# Fitting a nanobody to a helical face of a DUF6966 protein

The surface covered by this nanobody is mostly one glutamate-rich helix and the loop leading into it. It belongs to a DUF6966 domain-containing protein from Pseudomonas.

Target sequence: MKKLKEINILIKKVSDLLRRYKRSEWADKLDECAEALFDDADYALSKIMSLYGGSGSISDIILYDNGKVLFEENNTFHELLSEIYGLCSGAN

Starting binder sequence: ELQLVESGGGLVQAGGSLTVSCAASGFTSSIRSQGWSRQAPGKERELVAAILRNGITLYADTVKGRFTISRDNAKNTLYLQMNSLKPEDTAMYYCAARTRRNFDPNWSLFDYWGQGTQVTVSG

Structure prediction before any mutation:
Amino acid sequence: MKKLKEINILIKKVSDLLRRYKRSEWADKLDECAEALFDDADYALSKIMSLYGGSGSISDIILYDNGKVLFEENNTFHELLSEIYGLCSGAN
Amino acid sequence: ELQLVESGGGLVQAGGSLTVSCAASGFTSSIRSQGWSRQAPGKERELVAAILRNGITLYADTVKGRFTISRDNAKNTLYLQMNSLKPEDTAMYYCAARTRRNFDPNWSLFDYWGQGTQVTVSG
Repeated sequence: MKKLKEINILIKKVSDLLRRYKRSEWADKLDECAEALFDDADYALSKIMSLYGGSGSISDIILYDNGKVLFEENNTFHELLSEIYGLCSGAN
Repeated sequence: ELQLVESGGGLVQAGGSLTVSCAASGFTSSIRSQGWSRQAPGKERELVAAILRNGITLYADTVKGRFTISRDNAKNTLYLQMNSLKPEDTAMYYCAARTRRNFDPNWSLFDYWGQGTQVTVSG
């Protein structure tokens, strides 16, 4: 439960960044996965981890504001993604 | 403590190339991301390029396509290869690193800085 609560908090932070920088399609995908965290954890964790696979996955996203790359926001975004993956995979 | 020391700056003609280096020592295993900033006289320091913990590289629009950031982990050395240099690239170039996690984008990207190396592009 404590681990699932942490995953949910981190997902909300990532989803907020994605919506703020015009990537709501990815935020929606994350939010849909997170909706099942406390009802069917194994399903939810599997769905979250599936977002990281393949070319064009969530981990390839670079955030922009009007065509300008965002240094701090991208660092935070990718740090959050790495932490979420580690928690979902049990690597912590 | 992490220490960062830049080198390789100098005078170069417009259109030329130059590579600046940053040797890291001390707590190098704690480095999560690294990058380069620059400051021209009378201007604010600006981020130029970064390499994030997961390997993603970021470039300011003014240098994209001309500059390449890279790292040699065996030497604990960060590089900035600068091609097609312009007079407006003239600045003090600072190496920087982050060792702490950053889950808040309001926090500064880097928490350690070198002393800088001067790059001057003439003509």

Every structure and binding verdict here comes from computation rather than experiment. Numbering is sequential along each chain and follows no antibody scheme.

The binder's CDR2 loop lies over target Phe71, Asn74 and His78, while CDR3 reaches along the helix to target Glu83. Each trial changes the parent, meaning the best binder so far, and only an improvement replaces it.

## Trial 1: p.Arg53Gly + p.Phe103Tyr

If p.Arg53Gly + p.Phe103Tyr is applied, predicted binding stays about flat. In CDR2, glycine gives up light contact with target Glu79 and Ser82. In CDR3, Phe103 rests against target Leu10, Glu79, Leu80 and Glu83, whereas the more polar tyrosine only grazes Glu83. The contacts do not explain why these losses are tolerated.

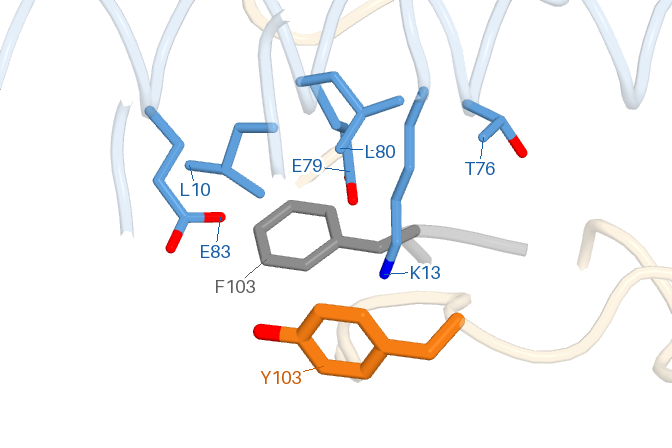
The p.Phe103Tyr change, with the old side chain gray, the new one orange and target residues, including Leu10, Leu80 and Glu83, blue. In every panel, a dashed line is a polar contact in that particular model; the discussion ignores those that don't recur across predictions.

## Trial 2: p.Asn106Thr

Given p.Asn106Thr, the variant is expected to surpass the parent, and it is carried forward. Neither side chain at this CDR3 position keeps contact with the target. Threonine's branching may influence the loop's shape instead.

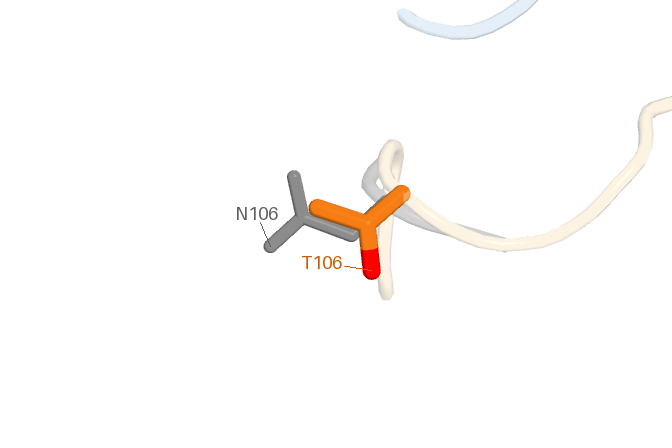
The p.Asn106Thr change, with no target residue near enough to draw.

## Trial 3: p.Ser33Thr + p.Trp107Glu

For p.Ser33Thr + p.Trp107Glu, the prediction is an improvement, and both changes join the parent. In CDR1, threonine keeps serine's hydrogen bond to target Asn75 and adds a methyl group. In CDR3, glutamate brushes target Glu72 just as tryptophan does. These similar contacts leave the gain unexplained, and neither change can claim it alone.

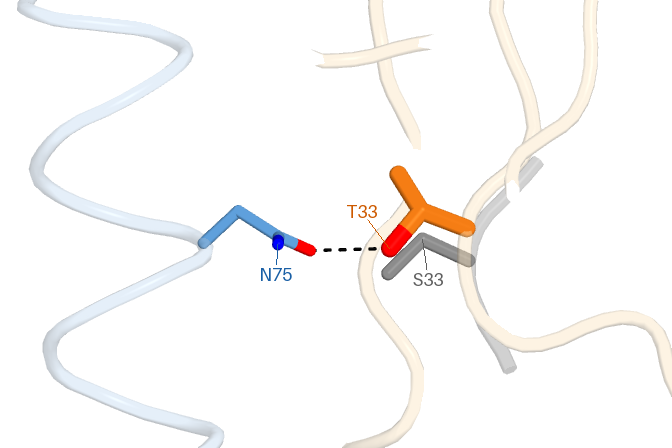
The p.Ser33Thr change beside target Asn75.

## Trial 4: p.Leu52Thr + p.Asn102Tyr

If p.Leu52Thr + p.Asn102Tyr is applied, predicted binding falls sharply. The parent's Leu52 nestles against target Asn74, Asn75 and His78, while its Asn102 skims target Asn75, Thr76 and Glu79. The variant cannot be placed reliably. Threonine may leave a gap under CDR2, or tyrosine may crowd CDR3.

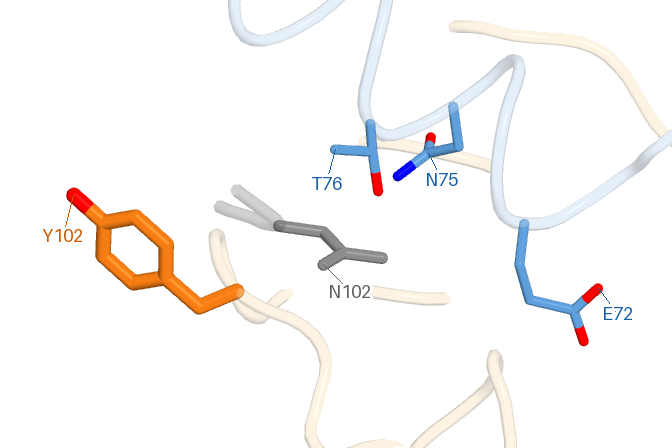
The p.Asn102Tyr change laid onto the parent's pose, near target Glu72, Asn75 and Thr76.

## Trial 5: p.Phe103Gly + p.Pro105Lys

Given p.Phe103Gly + p.Pro105Lys, the variant is expected to fall far short of the parent. In CDR3, Phe103 covers target Glu79, Leu80 and Glu83, and Pro105 meets target Glu73 and Thr76. Neither replacement holds a contact. Losing both rings probably removes packing surface and loosens the loop.

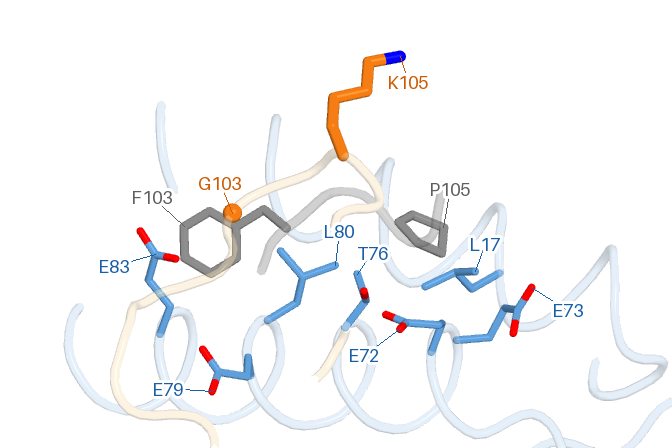
The p.Phe103Gly + p.Pro105Lys changes near target Glu73, Thr76, Leu80 and Glu83.

## Trial 6: p.Ala50Trp + p.Asp104Asn

For p.Ala50Trp + p.Asp104Asn, the prediction is a large regression. The parent's Ala50, in CDR2, sits against target Phe71, and its Asp104, in CDR3, grazes target Thr76. No dependable arrangement emerges for the variant. Tryptophan may be too bulky for a methyl group's space, though the lost charge could also matter.

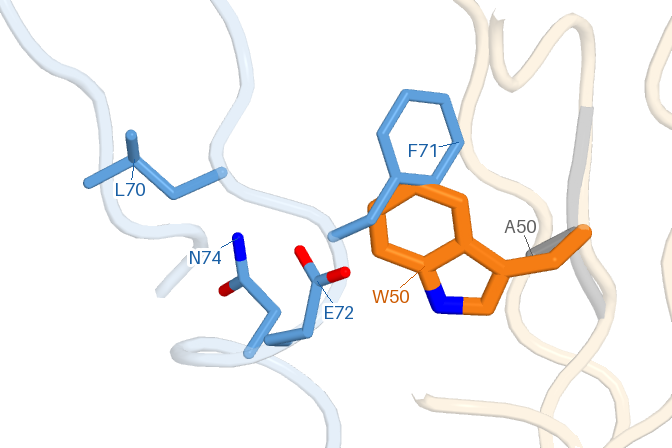
The p.Ala50Trp change laid onto the parent's pose, near target Phe71 and Asn74.

## Trial 7: p.Leu58Val + p.Arg101His

If p.Leu58Val + p.Arg101His is applied, predicted binding drops steeply. In CDR2, Leu58 fits against target Val69, Phe71 and Asn74, and in CDR3, Arg101 forms a salt bridge with target Glu83. The variant's placement is uncertain, but both replacements are shorter and may fail to reach these partners.

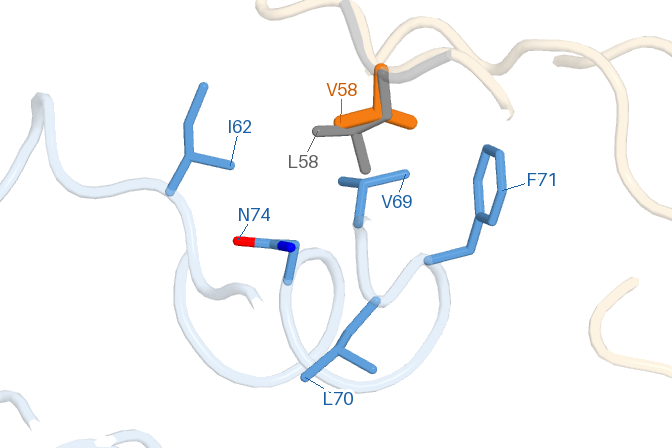
The p.Leu58Val change laid onto the parent's pose, near target Val69, Phe71 and Asn74.

## Trial 8: p.Arg101Ser

Given p.Arg101Ser, the variant is expected to bind far less well than the parent. Serine has neither the length nor the charge to form arginine's salt bridge with target Glu83, which may explain why no convincing complex emerges.

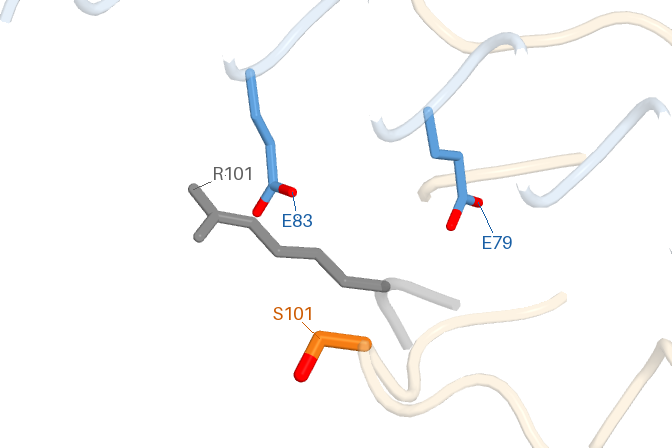
The p.Arg101Ser change near target Glu79 and Glu83.

## Trial 9: p.Ala50Met

For p.Ala50Met, the prediction is a regression. Methionine still meets target Phe71, but binder Leu109 loses that ring and binder Pro105 loses target Glu73. The larger side chain seems to keep its own contact at the expense of CDR3's fit.

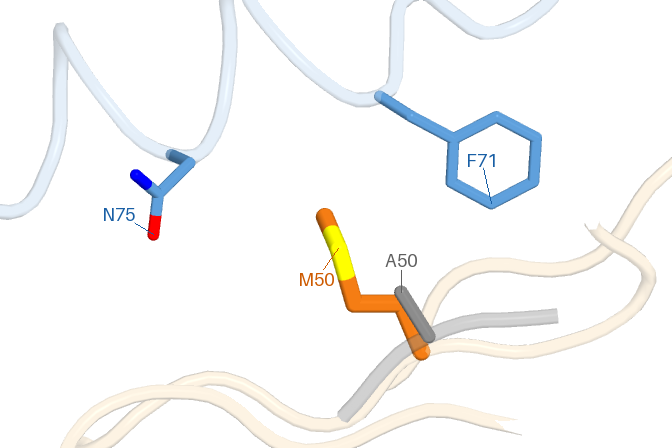
The p.Ala50Met change near target Phe71 and Asn75.

## Trial 10: p.Arg98Tyr + p.Glu107Met

If p.Arg98Tyr + p.Glu107Met is applied to CDR3, predicted binding stays roughly level. Tyrosine lies against target Asn75 and Glu79, where arginine only skims Asn75. Methionine, like glutamate, brushes target Glu72.

Elsewhere, binder Ile56 gains contact with target Asp60, binder Ala60 leaves target Phe71, and target Glu83 loses both its salt bridge to binder Arg101 and its packing with binder Phe103. Gains and losses may cancel, and the parent stays.

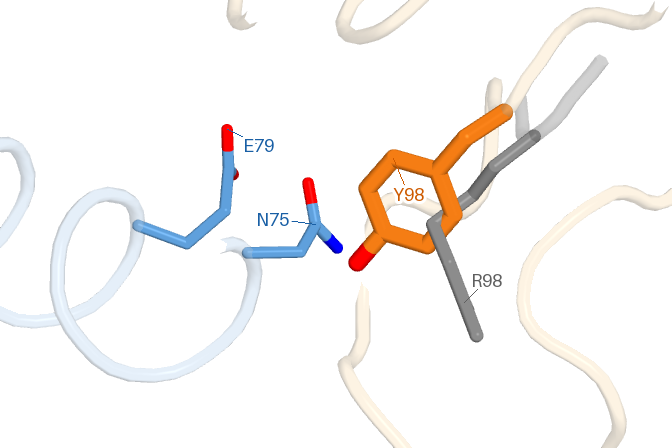
The p.Arg98Tyr change near target Asn75 and Glu79.

## Trial 11: p.Asp104Thr

Given p.Asp104Thr, the variant is expected to trail the parent by a wide margin. Its position on the target is unresolved, a result that aspartate's faint contact with target Thr76 does not explain. Aspartate may help shape CDR3 between binder Phe103 and Pro105.

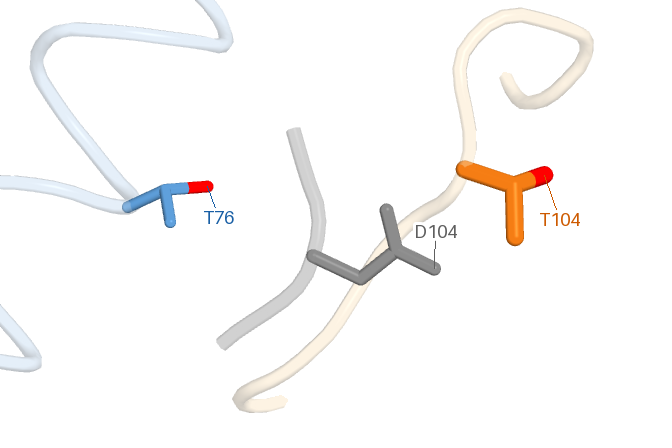
The p.Asp104Thr change laid onto the parent's pose, beside target Thr76.

## Trial 12: p.Leu58Ile + p.Leu109Tyr

For p.Leu58Ile + p.Leu109Tyr, the prediction is a severe regression. Both leucines touch target Phe71 in the parent, and Leu109, in CDR3, also meets target Glu72 and Asn75. The variant has no trustworthy placement. Shifted branching or an added ring could disturb this hydrophobic cluster.

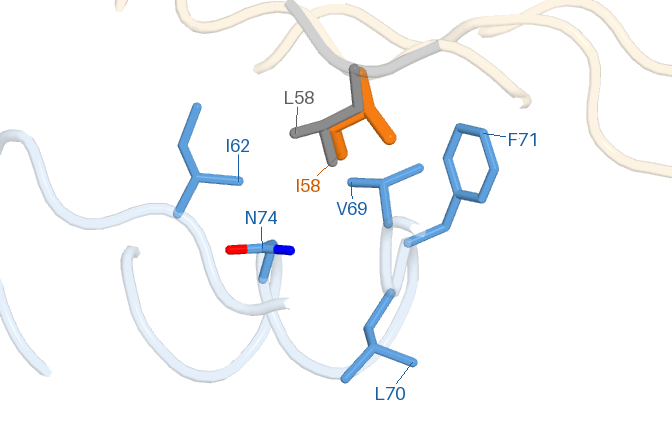
The p.Leu58Ile change laid onto the parent's pose, near target Val69, Phe71 and Asn74.

## Trial 13: p.Asn54Ser

If p.Asn54Ser is applied, predicted binding goes down greatly. This CDR2 asparagine both hydrogen-bonds to target His78 and leans against it, whereas serine makes no lasting contact. Serine can form hydrogen bonds too, but is probably too short here.

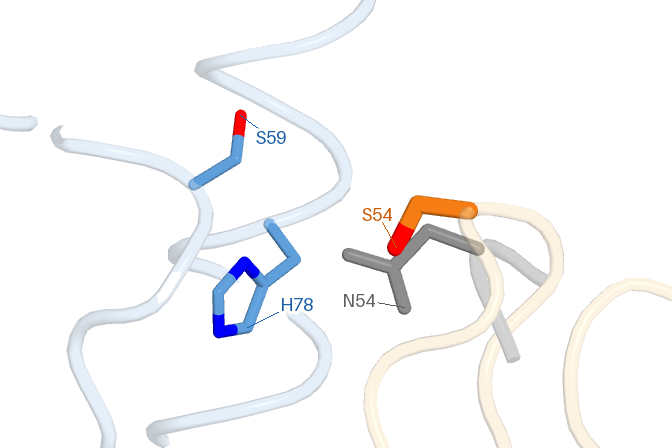
The p.Asn54Ser change near target Ser59 and His78.

## Trial 14: p.Leu58Val

Given p.Leu58Val alone, the variant is expected to fall far below the parent. As in trial 7, it cannot be placed with confidence, so this change suffices even with binder Arg101 intact. Valine is hydrophobic but apparently lacks the reach to fill the space beside target Val69, Phe71 and Asn74.

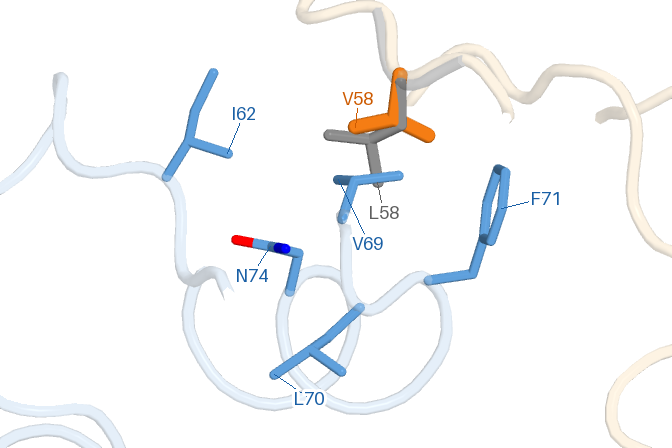
The p.Leu58Val change laid onto the parent's pose, near target Ile62, Val69 and Phe71.

## Trial 15: p.Asn54Gln + p.Arg101Ile

For p.Asn54Gln + p.Arg101Ile, the prediction is a major regression, with no reliable model of the complex. Glutamine's extra carbon may misalign the amide that bonds to target His78, and isoleucine cannot form a salt bridge with target Glu83. Either could be responsible.

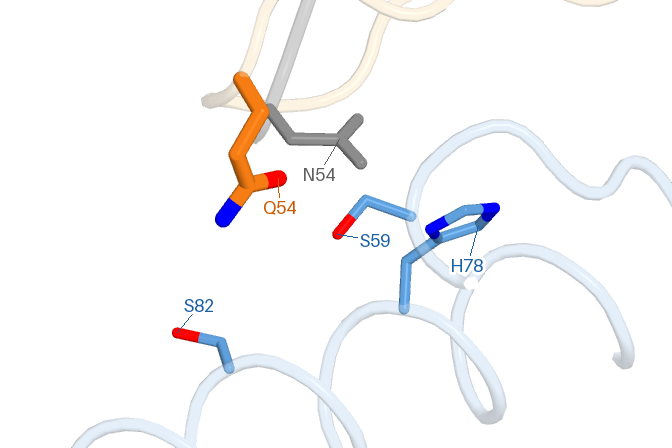
The p.Asn54Gln change laid onto the parent's pose, near target Ser59, His78 and Ser82.

## Trial 16: p.Leu52Asp

If p.Leu52Asp is applied, predicted binding falls steeply, and the binder's placement becomes uncertain. Leucine's partners, target Asn74, Asn75 and His78, are polar, yet they offer surfaces for close packing. Aspartate probably covers them less well and carries a charge that is costly to bury.

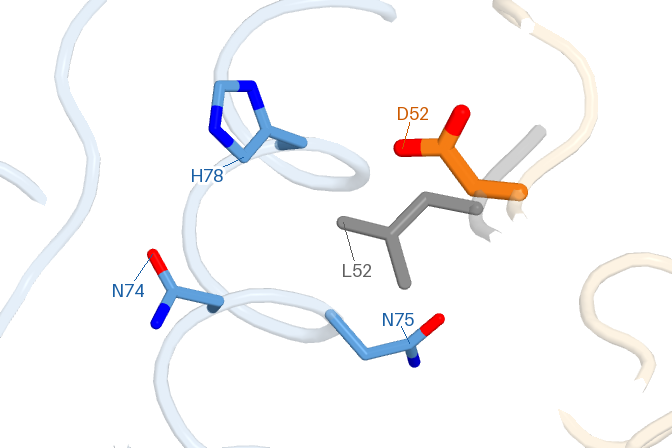
The p.Leu52Asp change laid onto the parent's pose, near target Asn74, Asn75 and His78.

## Trial 17: p.Arg53Pro + p.Ser108Pro

Given p.Arg53Pro + p.Ser108Pro, the variant is expected to surpass the parent, and both changes are kept. In this parent, Arg53 forms a salt bridge with target Glu79, which proline only grazes. Binder position 108 holds no contact before or after, and binder Ala60 loses target Phe71.

The contacts therefore do not explain the gain. Proline restricts the backbone and may hold CDR2, CDR3 or both in a suitable shape.

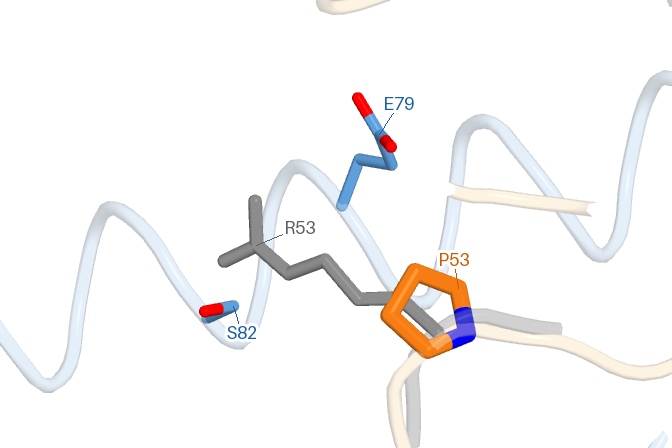
The p.Arg53Pro change near target Glu79 and Ser82.

## Trial 18: p.Leu58Ile + p.Arg101Lys

For p.Leu58Ile + p.Arg101Lys, the prediction is a large regression. Isoleucine keeps target Val69 and Phe71 but loses target Ile62 and Asn74, while lysine preserves the salt bridge to target Glu83. New packing between binder Thr33 and target Asn75 does not compensate, nor does a salt bridge from binder Arg98 to target Glu79. Isoleucine's poorer fit is a plausible cause, although lysine may contribute.

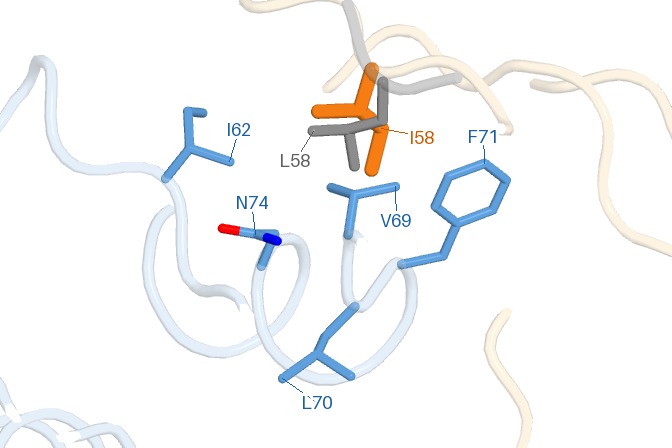
The p.Leu58Ile change near target Ile62, Val69, Phe71 and Asn74.

## Trial 19: p.Asn102Gln + p.Leu109His

If p.Asn102Gln + p.Leu109His is applied, predicted binding drops sharply. The parent's Asn102 hydrogen-bonds to target Thr76, partly through backbone atoms, whereas glutamine bonds to and rests on target Asn75. Histidine keeps leucine's contacts with target Glu72 and Asn75 and adds Phe71.

Binder Thr33 gains packing with target Asn75, and binder Arg101 gains a salt bridge and a hydrogen bond with target Glu79, but binder Phe103 loses target Leu10. CDR3 may be seated less favorably despite the new contacts.

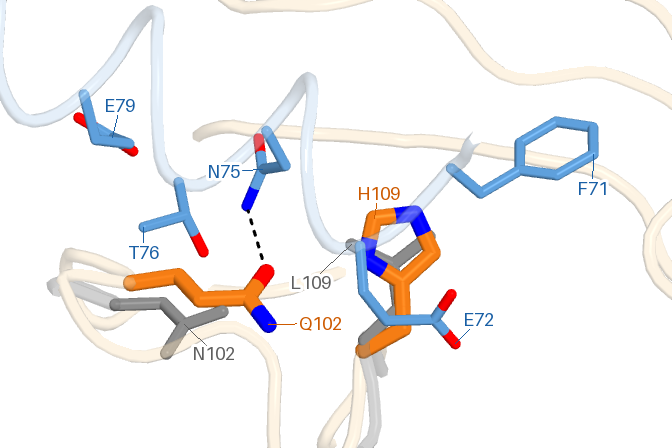
The p.Asn102Gln + p.Leu109His changes near target Phe71, Glu72, Asn75 and Thr76.

## The resulting design

The best design comes from trial 17 and is predicted to bind far better than the start, with a confidently modelled interface. It carries p.Ser33Thr + p.Arg53Pro + p.Asn106Thr + p.Trp107Glu + p.Ser108Pro.

Final binder sequence: ELQLVESGGGLVQAGGSLTVSCAASGFTSSIRTQGWSRQAPGKERELVAAILPNGITLYADTVKGRFTISRDNAKNTLYLQMNSLKPEDTAMYYCAARTRRNFDPTEPLFDYWGQGTQVTVSG

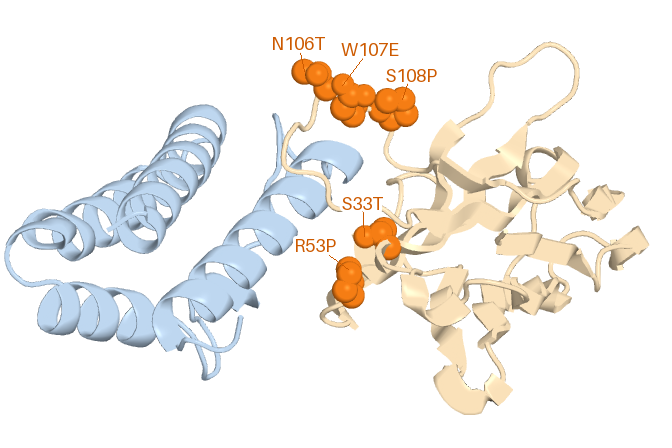
The final complex, with the target pale blue, the binder pale orange and side chains that differ from the start as orange spheres.

## What this target wants from a binder

Around target Phe71, the predictions favor precisely shaped hydrophobic side chains: a small alanine at binder position 50 and leucine at 58. Beside target His78, they favor binder Leu52 for packing and Asn54 for hydrogen bonding.

In CDR3, they favor the long, positive Arg101 facing target Glu83, and Asp104, perhaps for loop shape. Binder Asn102 bonds to target Thr76, while binder Phe103, Pro105 and Leu109 lay nonpolar surface along the helix, although the evidence for these positions comes from paired changes, and tyrosine at 103 is tolerated in one pair.

The predictions argue against bulk at binder position 50, negative charge at 52, shorter side chains at 54 or 101, and branching next to the backbone at 58 or 104. They favor preserving that core and adjusting its margins, where threonine and proline may steady the loops.